# Nanobody substitutions against a DUF1330 protein

The target is a bacterial DUF1330 domain-containing protein.

Target sequence: MATRMYNGRAGVAWRRGRERIGMAGYMLIDTDIFDQDVFAEFAVKIVEVMEAHGGRFLVRGGTTEVMDGDWVPHRIVIMEFESFEVARGFVNSPEYAALQDLRERCMHARTMIVDGV

Starting nanobody, with each chain numbered sequentially: QVQLVETGGGLVQPGGSLRLSCTASGFTEEYYVDYWVRQAPGKGLEWLSGITTKTGFKSYARSVKGRFTISRDNAKNTLYLQMNSLQPDDTAVYFCVKFVFGPNGPMEFDYWGQGTQVTVSS

Modelled complex:
């Protein structure tokens, strides 16, 4: 029997410390994937790098519906980290930088980090 | 009709080895990545390893690198996790997960097995 838990609405609790003081940091990414085979390699590598920085996916390519505005998103990813500073450390890390060639060969991406409440 | 069945768990002493298997059936879509994930008692989920189905590229969490080996037998549609040098901290339910990319867009779907228990105890 297979269940859908990791990326879906199934309410996956990644760790015991999931409850936070409300000061988590987030990385938001809009990706337009044009090479799925190369993306598969990136997808495997990015999990390793994210997990090494204590991150977890909250959204990983779920169904997206634009409710207002003129923007045209493609694939939305949201990663959660312990804090904004940890998220910043991740995006500026050598491990993340090492994936730049893979990212450029498979996707166009727009990325930001955001402080949580 | 999609089924992922994990086997190979059990009780083992510290320093021992186990090989987990995950057999998939009922899938009609191409699957691009397989993962192993575990959940220790009272803990959240921990990603362990991934492998690309087409090229066989592998990655590992730092906690298992050098001790665990992920592999696939594409002819049998079976995913494996060879676990060596097991320690009590490796006690957990182990799940196989299939990561599916949408054929026409940005949607992704994961499928999870029911899990297999691994207990490392002296």
């Amino acid at each position: 029997m297979a269940t859908r838990m990791y990326n879906g609405r199934a309410g996956v609790a990644w760790r015991r410390g999931r409850e936070r003081i409300g000061m988590a940091g987030y990385m938001l990414i809009d990706t337009d994937i044009f090479d799925q085979d190369v993306f598969a390699e990136f997808a495997v590598k990015i999990v390793e790098v994210m997990e090494a920085h204590g991150g977890r996916f909250l959204v990983r390519g779920g169904t997206t519906e634009v409710m207002d505005g003129d923007w045209v998103p493609h694939r939305i990813v949201i990663m959660e980290f312990e804090s904004f500073e940890v998220a910043r450390g991740f995006v500026n890390s050598p491990e993340y930088a090492a994936l730049q060639d893979l990212r450029e060969r498979c996707m166009h991406a727009r990325t930001m980090i955001v402080d949580g409440v | 009709q999609v089924q992922l069945v994990e086997t190979g768990g059990g009780l083992v002493q510290p320093g021992g080895s186990l090989r987990l298997s995950c057999t998939a059936s009922g899938f009609t879509e191409e699957y691009y990545v397989d993962y192993w994930v575990r959940q220790a008692p009272g803990k959240g989920l921990e990603w362990l390893s991934g492998i690309t189905t087409k090229t066989g590229f592998k990655s590992y969490a730092r906690s298992v690198k050098g001790r665990f080996t992920i592999s696939r037998d594409n002819a049998k549609n079976t995913l494996y996790l060879q676990m060596n040098s097991l320690q009590p901290d490796d006690t957990a339910v182990y799940f196989c997960v299939k990561f599916v990319f949408g054929p026409n867009g940005p949607m992704e779907f994961d499928y999870w097995g029911q899990g297999t228990q691994v207990t490392v105890s002296s």

All structures and binding changes here are computational predictions, unconfirmed by measurement.

## Trial 1: Gly50Asp, Phe57Lys

What happens when Gly50Asp and Phe57Lys add charges to the binder's CDR2 loop?

Prediction: The pair greatly underperforms in silico. Originally, Phe57 rests against the target's helical Glu41 and Lys45, and Gly50 grazes target Val44. The variant cannot be placed reliably, so the starting design remains the parent sequence, on which trials build.

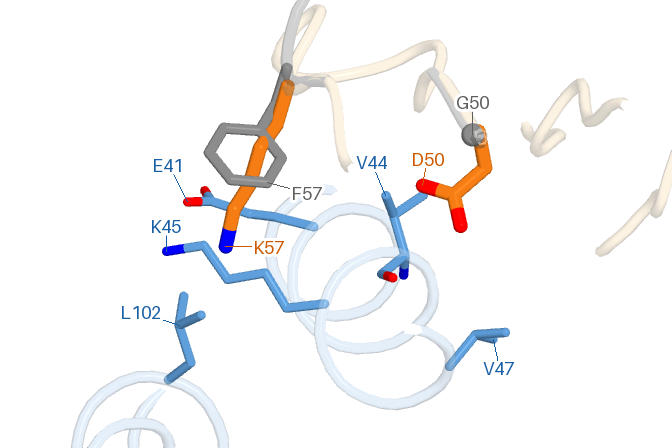
Phe57Lys and Gly50Asp overlaid on the parent pose, with old side chains gray, new ones orange, and target residues, including Glu41, Val44 and Lys45, blue. In every panel, a dashed line is a polar contact in that particular model; the text goes by what most predictions agree on, which may be fewer bonds.

## Trial 2: Ser59Asp, Phe99Asp, Gly102Phe

How does Ser59Asp in CDR2 fare with Phe99Asp and Gly102Phe in CDR3?

Prediction: Computed binding is about level, and the parent sequence stays. The binder shifts, losing hydrogen bonds to the target's Val44 backbone and Gln36. New packing of its Asn104 on target His74 may compensate.

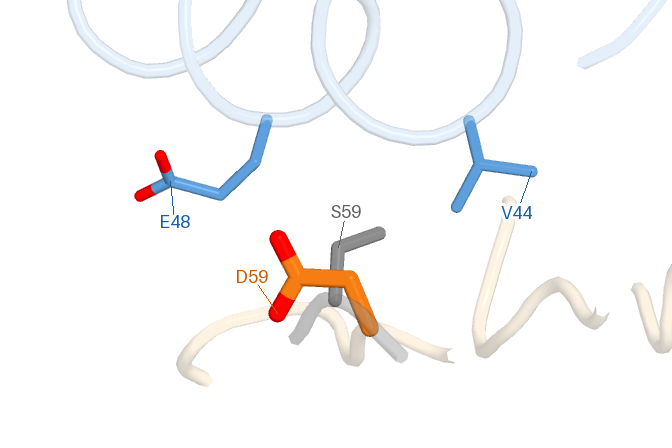
Ser59Asp beside target Val44 and Glu48.

## Trial 3: Phe57Arg, Ser59Ile

Do Phe57Arg and Ser59Ile suit CDR2?

Prediction: They are predicted to weaken binding sharply. No dependable pose emerges. Isoleucine lacks the hydroxyl that bonds Ser59 to the target's Val44 backbone, but either substitution could be responsible.

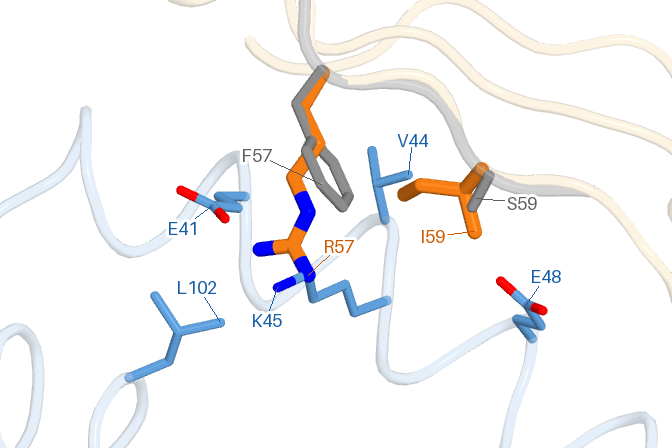
Phe57Arg and Ser59Ile overlaid on the parent pose near target Glu41, Val44, Lys45 and Glu48.

## Trial 4: Ile51Tyr, Thr52Glu

What about Ile51Tyr and Thr52Glu, earlier in that loop?

Prediction: This pair is computed to be highly unfavorable. Its placement is uncertain. Thr52 normally sits against target Ala40 and Val44, a nonpolar patch that may accommodate a charge poorly.

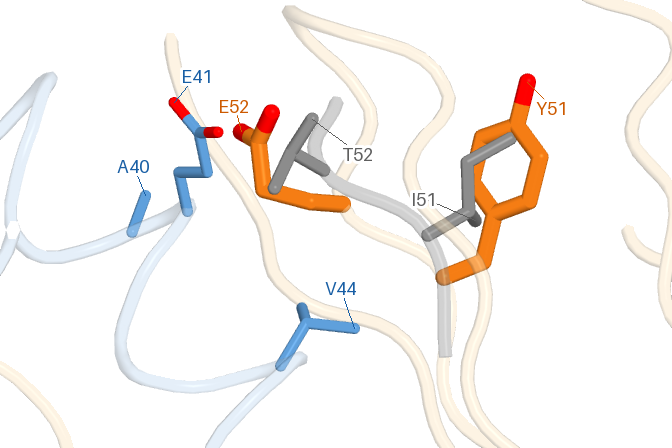
Thr52Glu and Ile51Tyr with target Ala40, Glu41 and Val44.

## Trial 5: Met107Gln

Does Met107Gln alone matter in CDR3?

Prediction: It is predicted to strengthen binding and enters the parent sequence. Methionine only brushes target Gly61 and Thr63, and the more polar glutamine only brushes Gly61 and Arg75. The gain may be indirect: the pose shifts and the binder's Pro106 backbone bonds to target Arg75, although Tyr32 loses its bond to target Gln36.

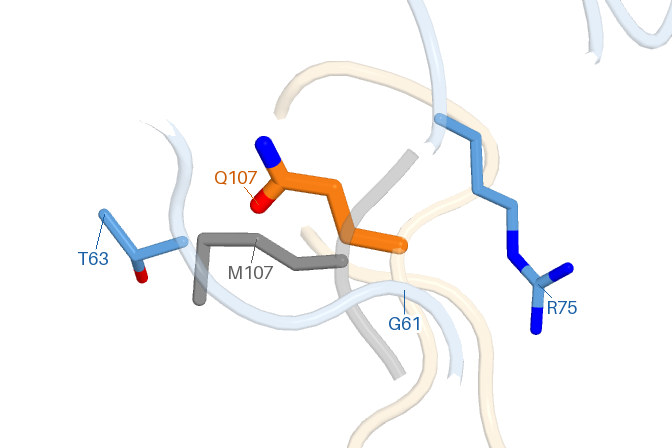
Met107Gln near target Gly61, Thr63 and Arg75.

## Trial 6: Val33Met, Phe57Gln, Ser59Glu

What follows from Val33Met in CDR1, together with Phe57Gln and Ser59Glu?

Prediction: Binding is predicted to diminish greatly. All three original residues lie against target Val44. Longer replacements at 33 and 59 might crowd that helix, but there is no trustworthy pose to check.

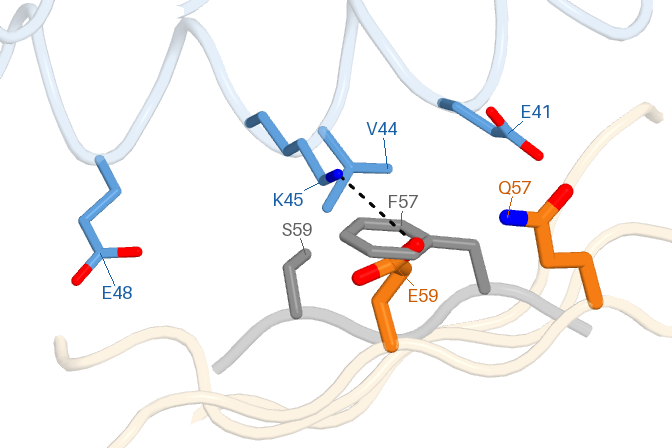
Phe57Gln and Ser59Glu with target Glu41, Val44, Lys45 and Glu48.

## Trial 7: Lys54Asn, Phe109Ile

How do Lys54Asn in CDR2 and Phe109Ile in CDR3 compare with the parent sequence?

Prediction: They underperform severely in silico. The pose is unresolved. Phe109 has no lasting contact in the parent sequence, whereas Lys54 forms a salt bridge with target Asp37, making the lost charge a plausible cause.

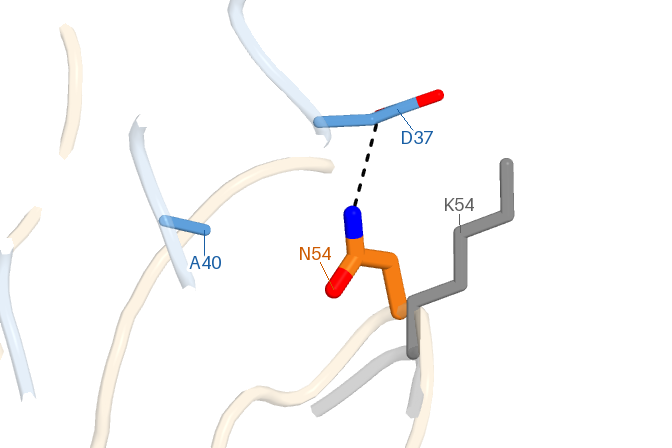
Lys54Asn beside target Asp37 and Ala40.

## Trial 8: Ser59Thr

What does the extra methyl group of Ser59Thr do?

Prediction: It is computed to be unfavorable. Threonine lies against target Val44, Lys45 and Glu48 but loses serine's hydrogen bond to the Val44 backbone as the pose shifts. Branching may misalign the hydroxyl.

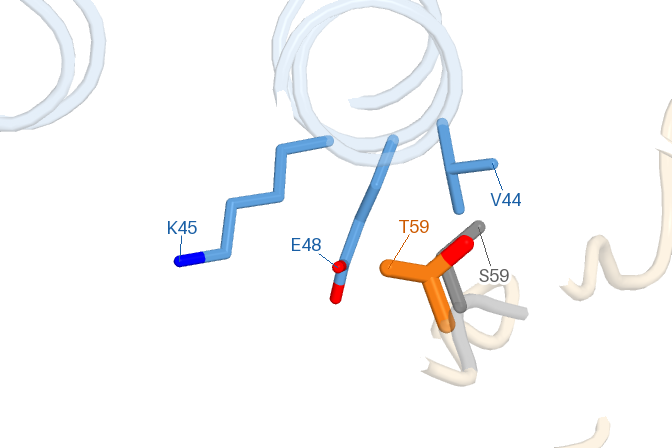
Ser59Thr with target Val44, Lys45 and Glu48.

## Trial 9: Phe57Thr, Phe99Tyr

What if Phe57Thr and Phe99Tyr put hydroxyls into CDR2 and CDR3?

Prediction: They are predicted to boost binding greatly, and both are kept. Thr57 hydrogen-bonds to target Glu41, as does binder Thr55 in the shifted pose. Tyr99 trades packing on target Phe39 for hydrogen bonds to target Arg60 and Arg75. Giving these charged groups polar partners probably helps, though neither substitution is tested alone.

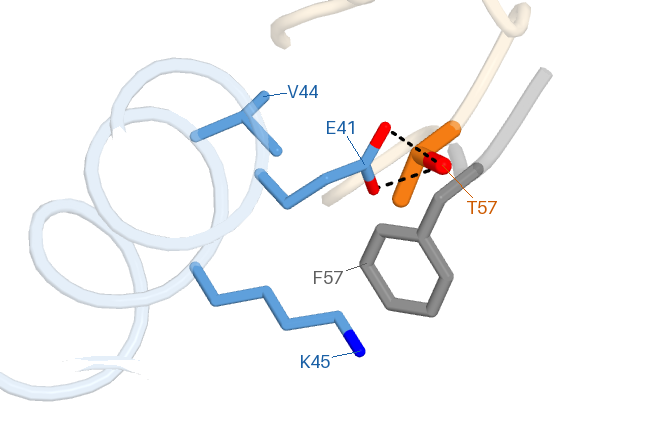
Phe57Thr with target Glu41, Val44 and Lys45.

## Trial 10: Glu108Asp, Asp110Glu

Does swapping CDR3 acids through Glu108Asp and Asp110Glu change anything?

Prediction: The swap outperforms in silico and becomes the parent sequence. Asp108 retains the backbone bond to target Gly61 and the salt bridge to Arg75, and now leans on target Arg60. The shorter acid may fit more snugly. Position 110 only skims the target, before and after.

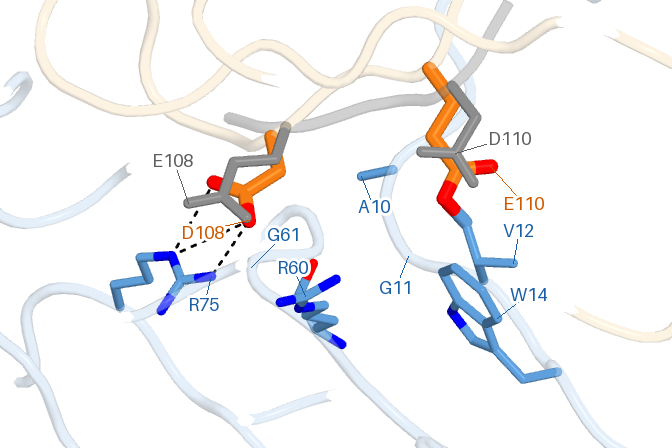
Glu108Asp and Asp110Glu with target Trp14, Arg60, Gly61 and Arg75.

## Trial 11: Thr55Ser, Asp108Thr

Where do Thr55Ser and Asp108Thr lead?

Prediction: They are predicted to weaken binding. Ser55 still bonds to target Glu41 but no longer packs against it. Thr108 hydrogen-bonds to target Arg75 in place of the salt bridge, suggesting that a neutral partner serves this arginine less well.

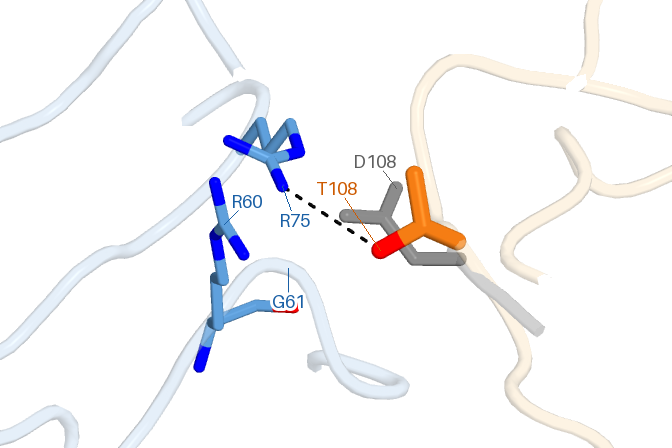
Asp108Thr beside target Arg60, Gly61 and Arg75.

## Trial 12: Glu29Phe, Pro103Ser

What comes of Glu29Phe in CDR1 and Pro103Ser in CDR3?

Prediction: Modelled binding is essentially unchanged, and neither is adopted. Position 29 makes no stable contact with either side chain, and losing Pro103's packing on target Gln36 appears to cost little.

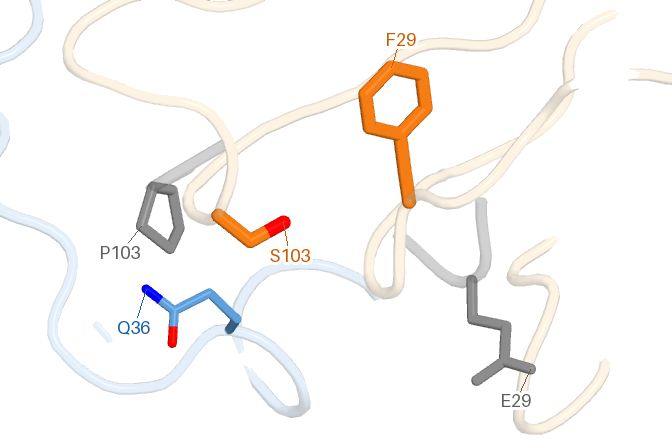
Pro103Ser and Glu29Phe, shown with target Gln36.

## Trial 13: Tyr35Trp, Thr52Tyr, Thr55Arg

How do CDR1 and CDR2 respond to the bulkier Tyr35Trp, Thr52Tyr and Thr55Arg?

Prediction: The variant roughly ties in silico, so the parent sequence stands. Tyr52 hydrogen-bonds to target Asp37, and Arg55 forms a salt bridge with target Glu41. Trp35 meets target Val44 and Val47 but gives up tyrosine's bond to target Arg60. Gains and losses may cancel.

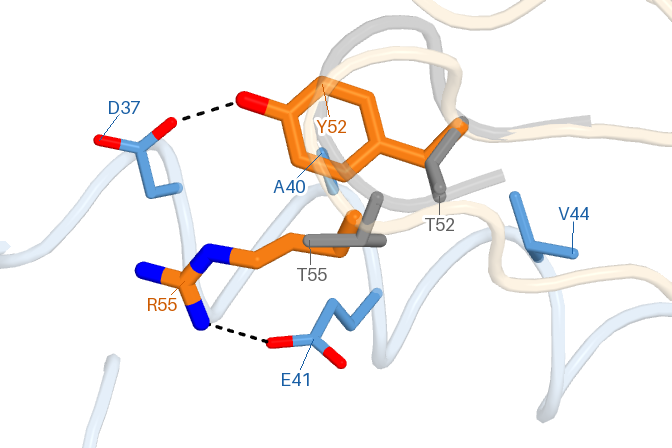
Thr52Tyr and Thr55Arg with target Asp37, Ala40, Glu41 and Val44.

## Trial 14: Glu30Tyr, Phe101Ser, Asp108Ser

Which way do Glu30Tyr, Phe101Ser and Asp108Ser move the design?

Prediction: The set is computed to be unfavorable. Tyr30 in CDR1 gains a hydrogen bond to target Asp37. However, Ser101 forfeits the ring's packing on target Gln36, Phe39 and Ala40, and Ser108 offers target Arg75 no charge. Those losses probably dominate.

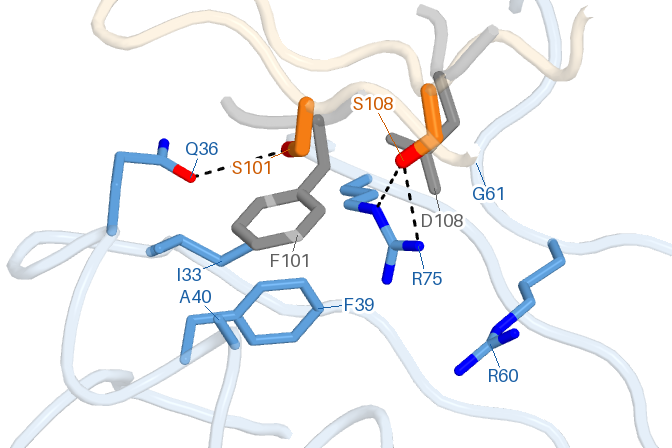
Asp108Ser and Phe101Ser with target Gln36, Phe39, Ala40, Gly61 and Arg75.

## Trial 15: Tyr35Val, Thr57Trp

What if Tyr35Val shrinks one side chain while Thr57Trp enlarges another?

Prediction: Binding is predicted to diminish steeply. The variant finds no convincing pose. It lacks the hydroxyls linking Tyr35 to target Arg60 and Thr57 to target Glu41, which may contribute.

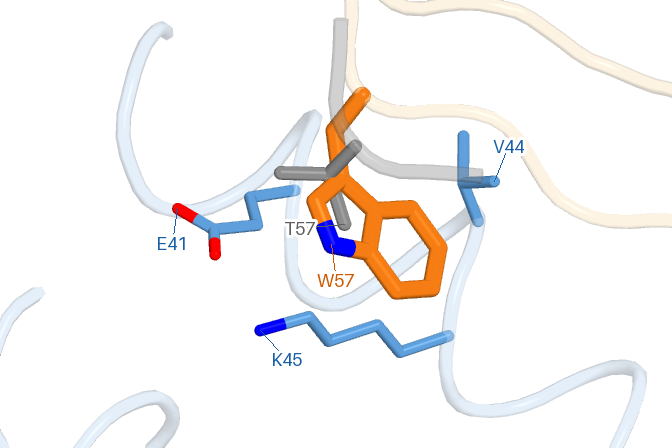
Thr57Trp near target Glu41, Val44 and Lys45.

## Trial 16: Pro103Gly, Gln107Leu

How does CDR3 take Pro103Gly and Gln107Leu?

Prediction: Computed binding holds about steady, and neither is retained. Leu107 preserves packing on target Gly62 and Thr63 without glutamine's hydrogen bond, while Gly103 scarcely reaches target Gln36. The lost contacts seem dispensable.

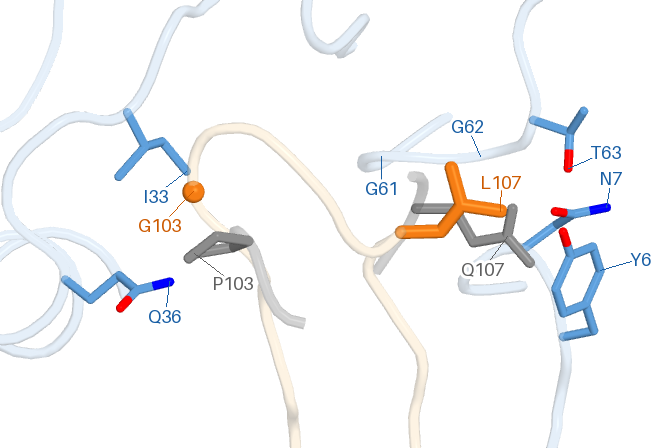
Gln107Leu and Pro103Gly with target Gln36, Gly62 and Thr63.

## Trial 17: Thr53Gly, Gly102Asp, Pro103Ser

What happens when Pro103Ser returns alongside Thr53Gly and Gly102Asp?

Prediction: The trio is predicted to strengthen binding and is carried forward. Ser103 hydrogen-bonds to target Gln36, where proline only packed. Gly53 in CDR2 and Asp102 in CDR3 make no persistent contact. Since Ser103 lacks this bond in trial 12, its companions may help by reshaping the loops.

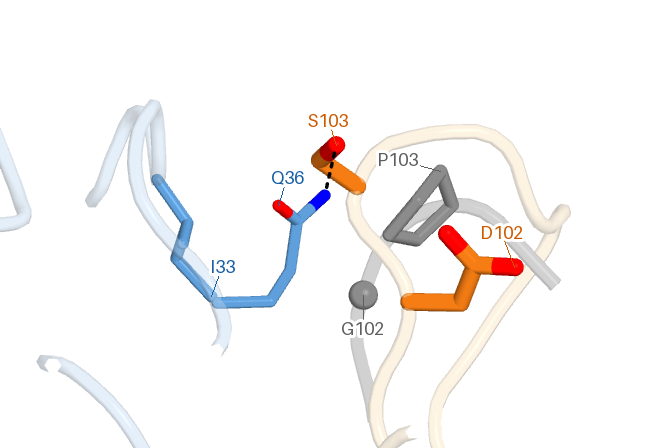
Pro103Ser and Gly102Asp near target Ile33 and Gln36.

## Trial 18: Tyr31Asn, Thr57Met, Asp108Thr

What is the effect of Tyr31Asn, Thr57Met and Asp108Thr, one in each CDR?

Prediction: They underperform in silico by a wide margin. Asn31 adds a hydrogen bond to target Asp37, but the pose shifts and binder positions 55 and 57 lose theirs to target Glu41. The salt bridge to target Arg75 also disappears, likely compounding the damage.

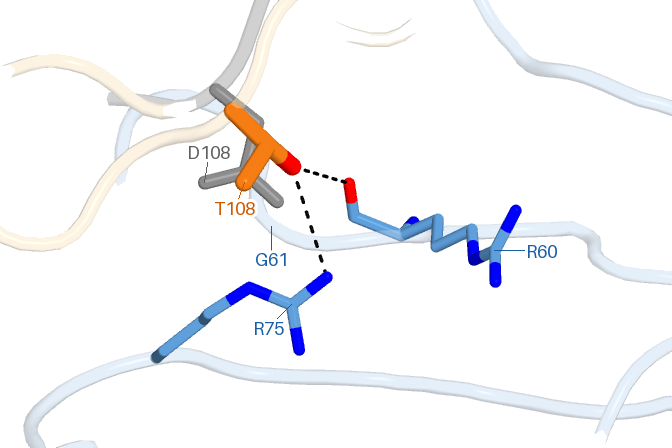
Asp108Thr with target Arg60, Gly61 and Arg75.

## Trial 19: Ser59Ile

How does Ser59Ile behave by itself?

Prediction: It is predicted to weaken binding and is dropped. Like threonine, isoleucine touches target Val44, Lys45 and Glu48 without bonding to the backbone. The binder's framework Arg62 also loses hold of target Ala52. Branching may matter as well as the missing bond, since Asp59 is tolerated within trial 2's combination.

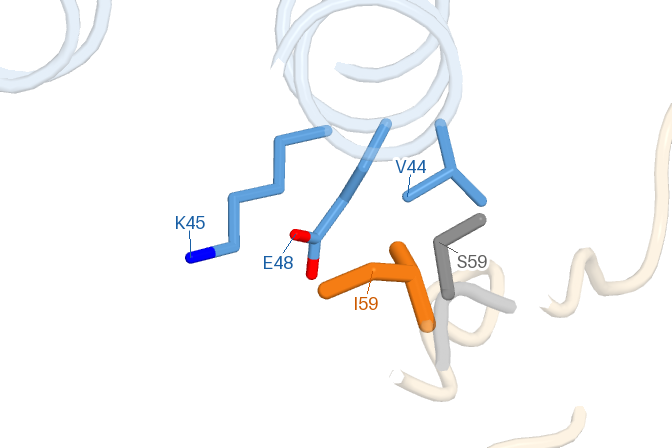
Ser59Ile beside target Val44, Lys45 and Glu48.

## The resulting design

The best design comes from trial 17 and far outperforms the start in silico. It carries Thr53Gly, Phe57Thr, Phe99Tyr, Gly102Asp, Pro103Ser, Met107Gln, Glu108Asp and Asp110Glu.

Final sequence: QVQLVETGGGLVQPGGSLRLSCTASGFTEEYYVDYWVRQAPGKGLEWLSGITGKTGTKSYARSVKGRFTISRDNAKNTLYLQMNSLQPDDTAVYFCVKYVFDSNGPQDFEYWGQGTQVTVSS

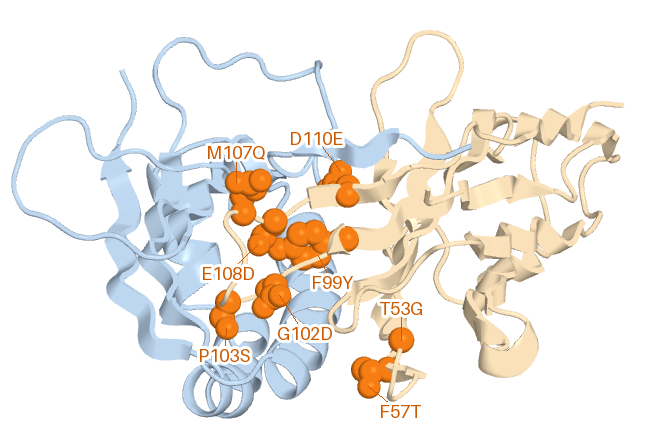
The final complex, with the target pale blue, the binder pale orange and substituted side chains as orange spheres.

## What does this target want from a binder?

Along the target's helix, the predictions favor small hydroxyl side chains: Thr55 and Thr57 for target Glu41, and Ser59 for the target's Val44 backbone. Binder Val33, Trp47, Thr52 and Phe101 cover the helix's nonpolar surface, while Lys54 and Lys65 pair with target Asp37 and Glu48.

At target Arg60 and Arg75, they favor tyrosines at binder positions 35 and 99 and an acid at 108. Binder positions 103 and 107 appear more permissive.

The predictions disfavor threonine or isoleucine at 59. They also argue against a long or bulky residue at 57, a neutral one at 108, and removing Lys54 or Phe101, although these lessons rest on combined substitutions and are less certain.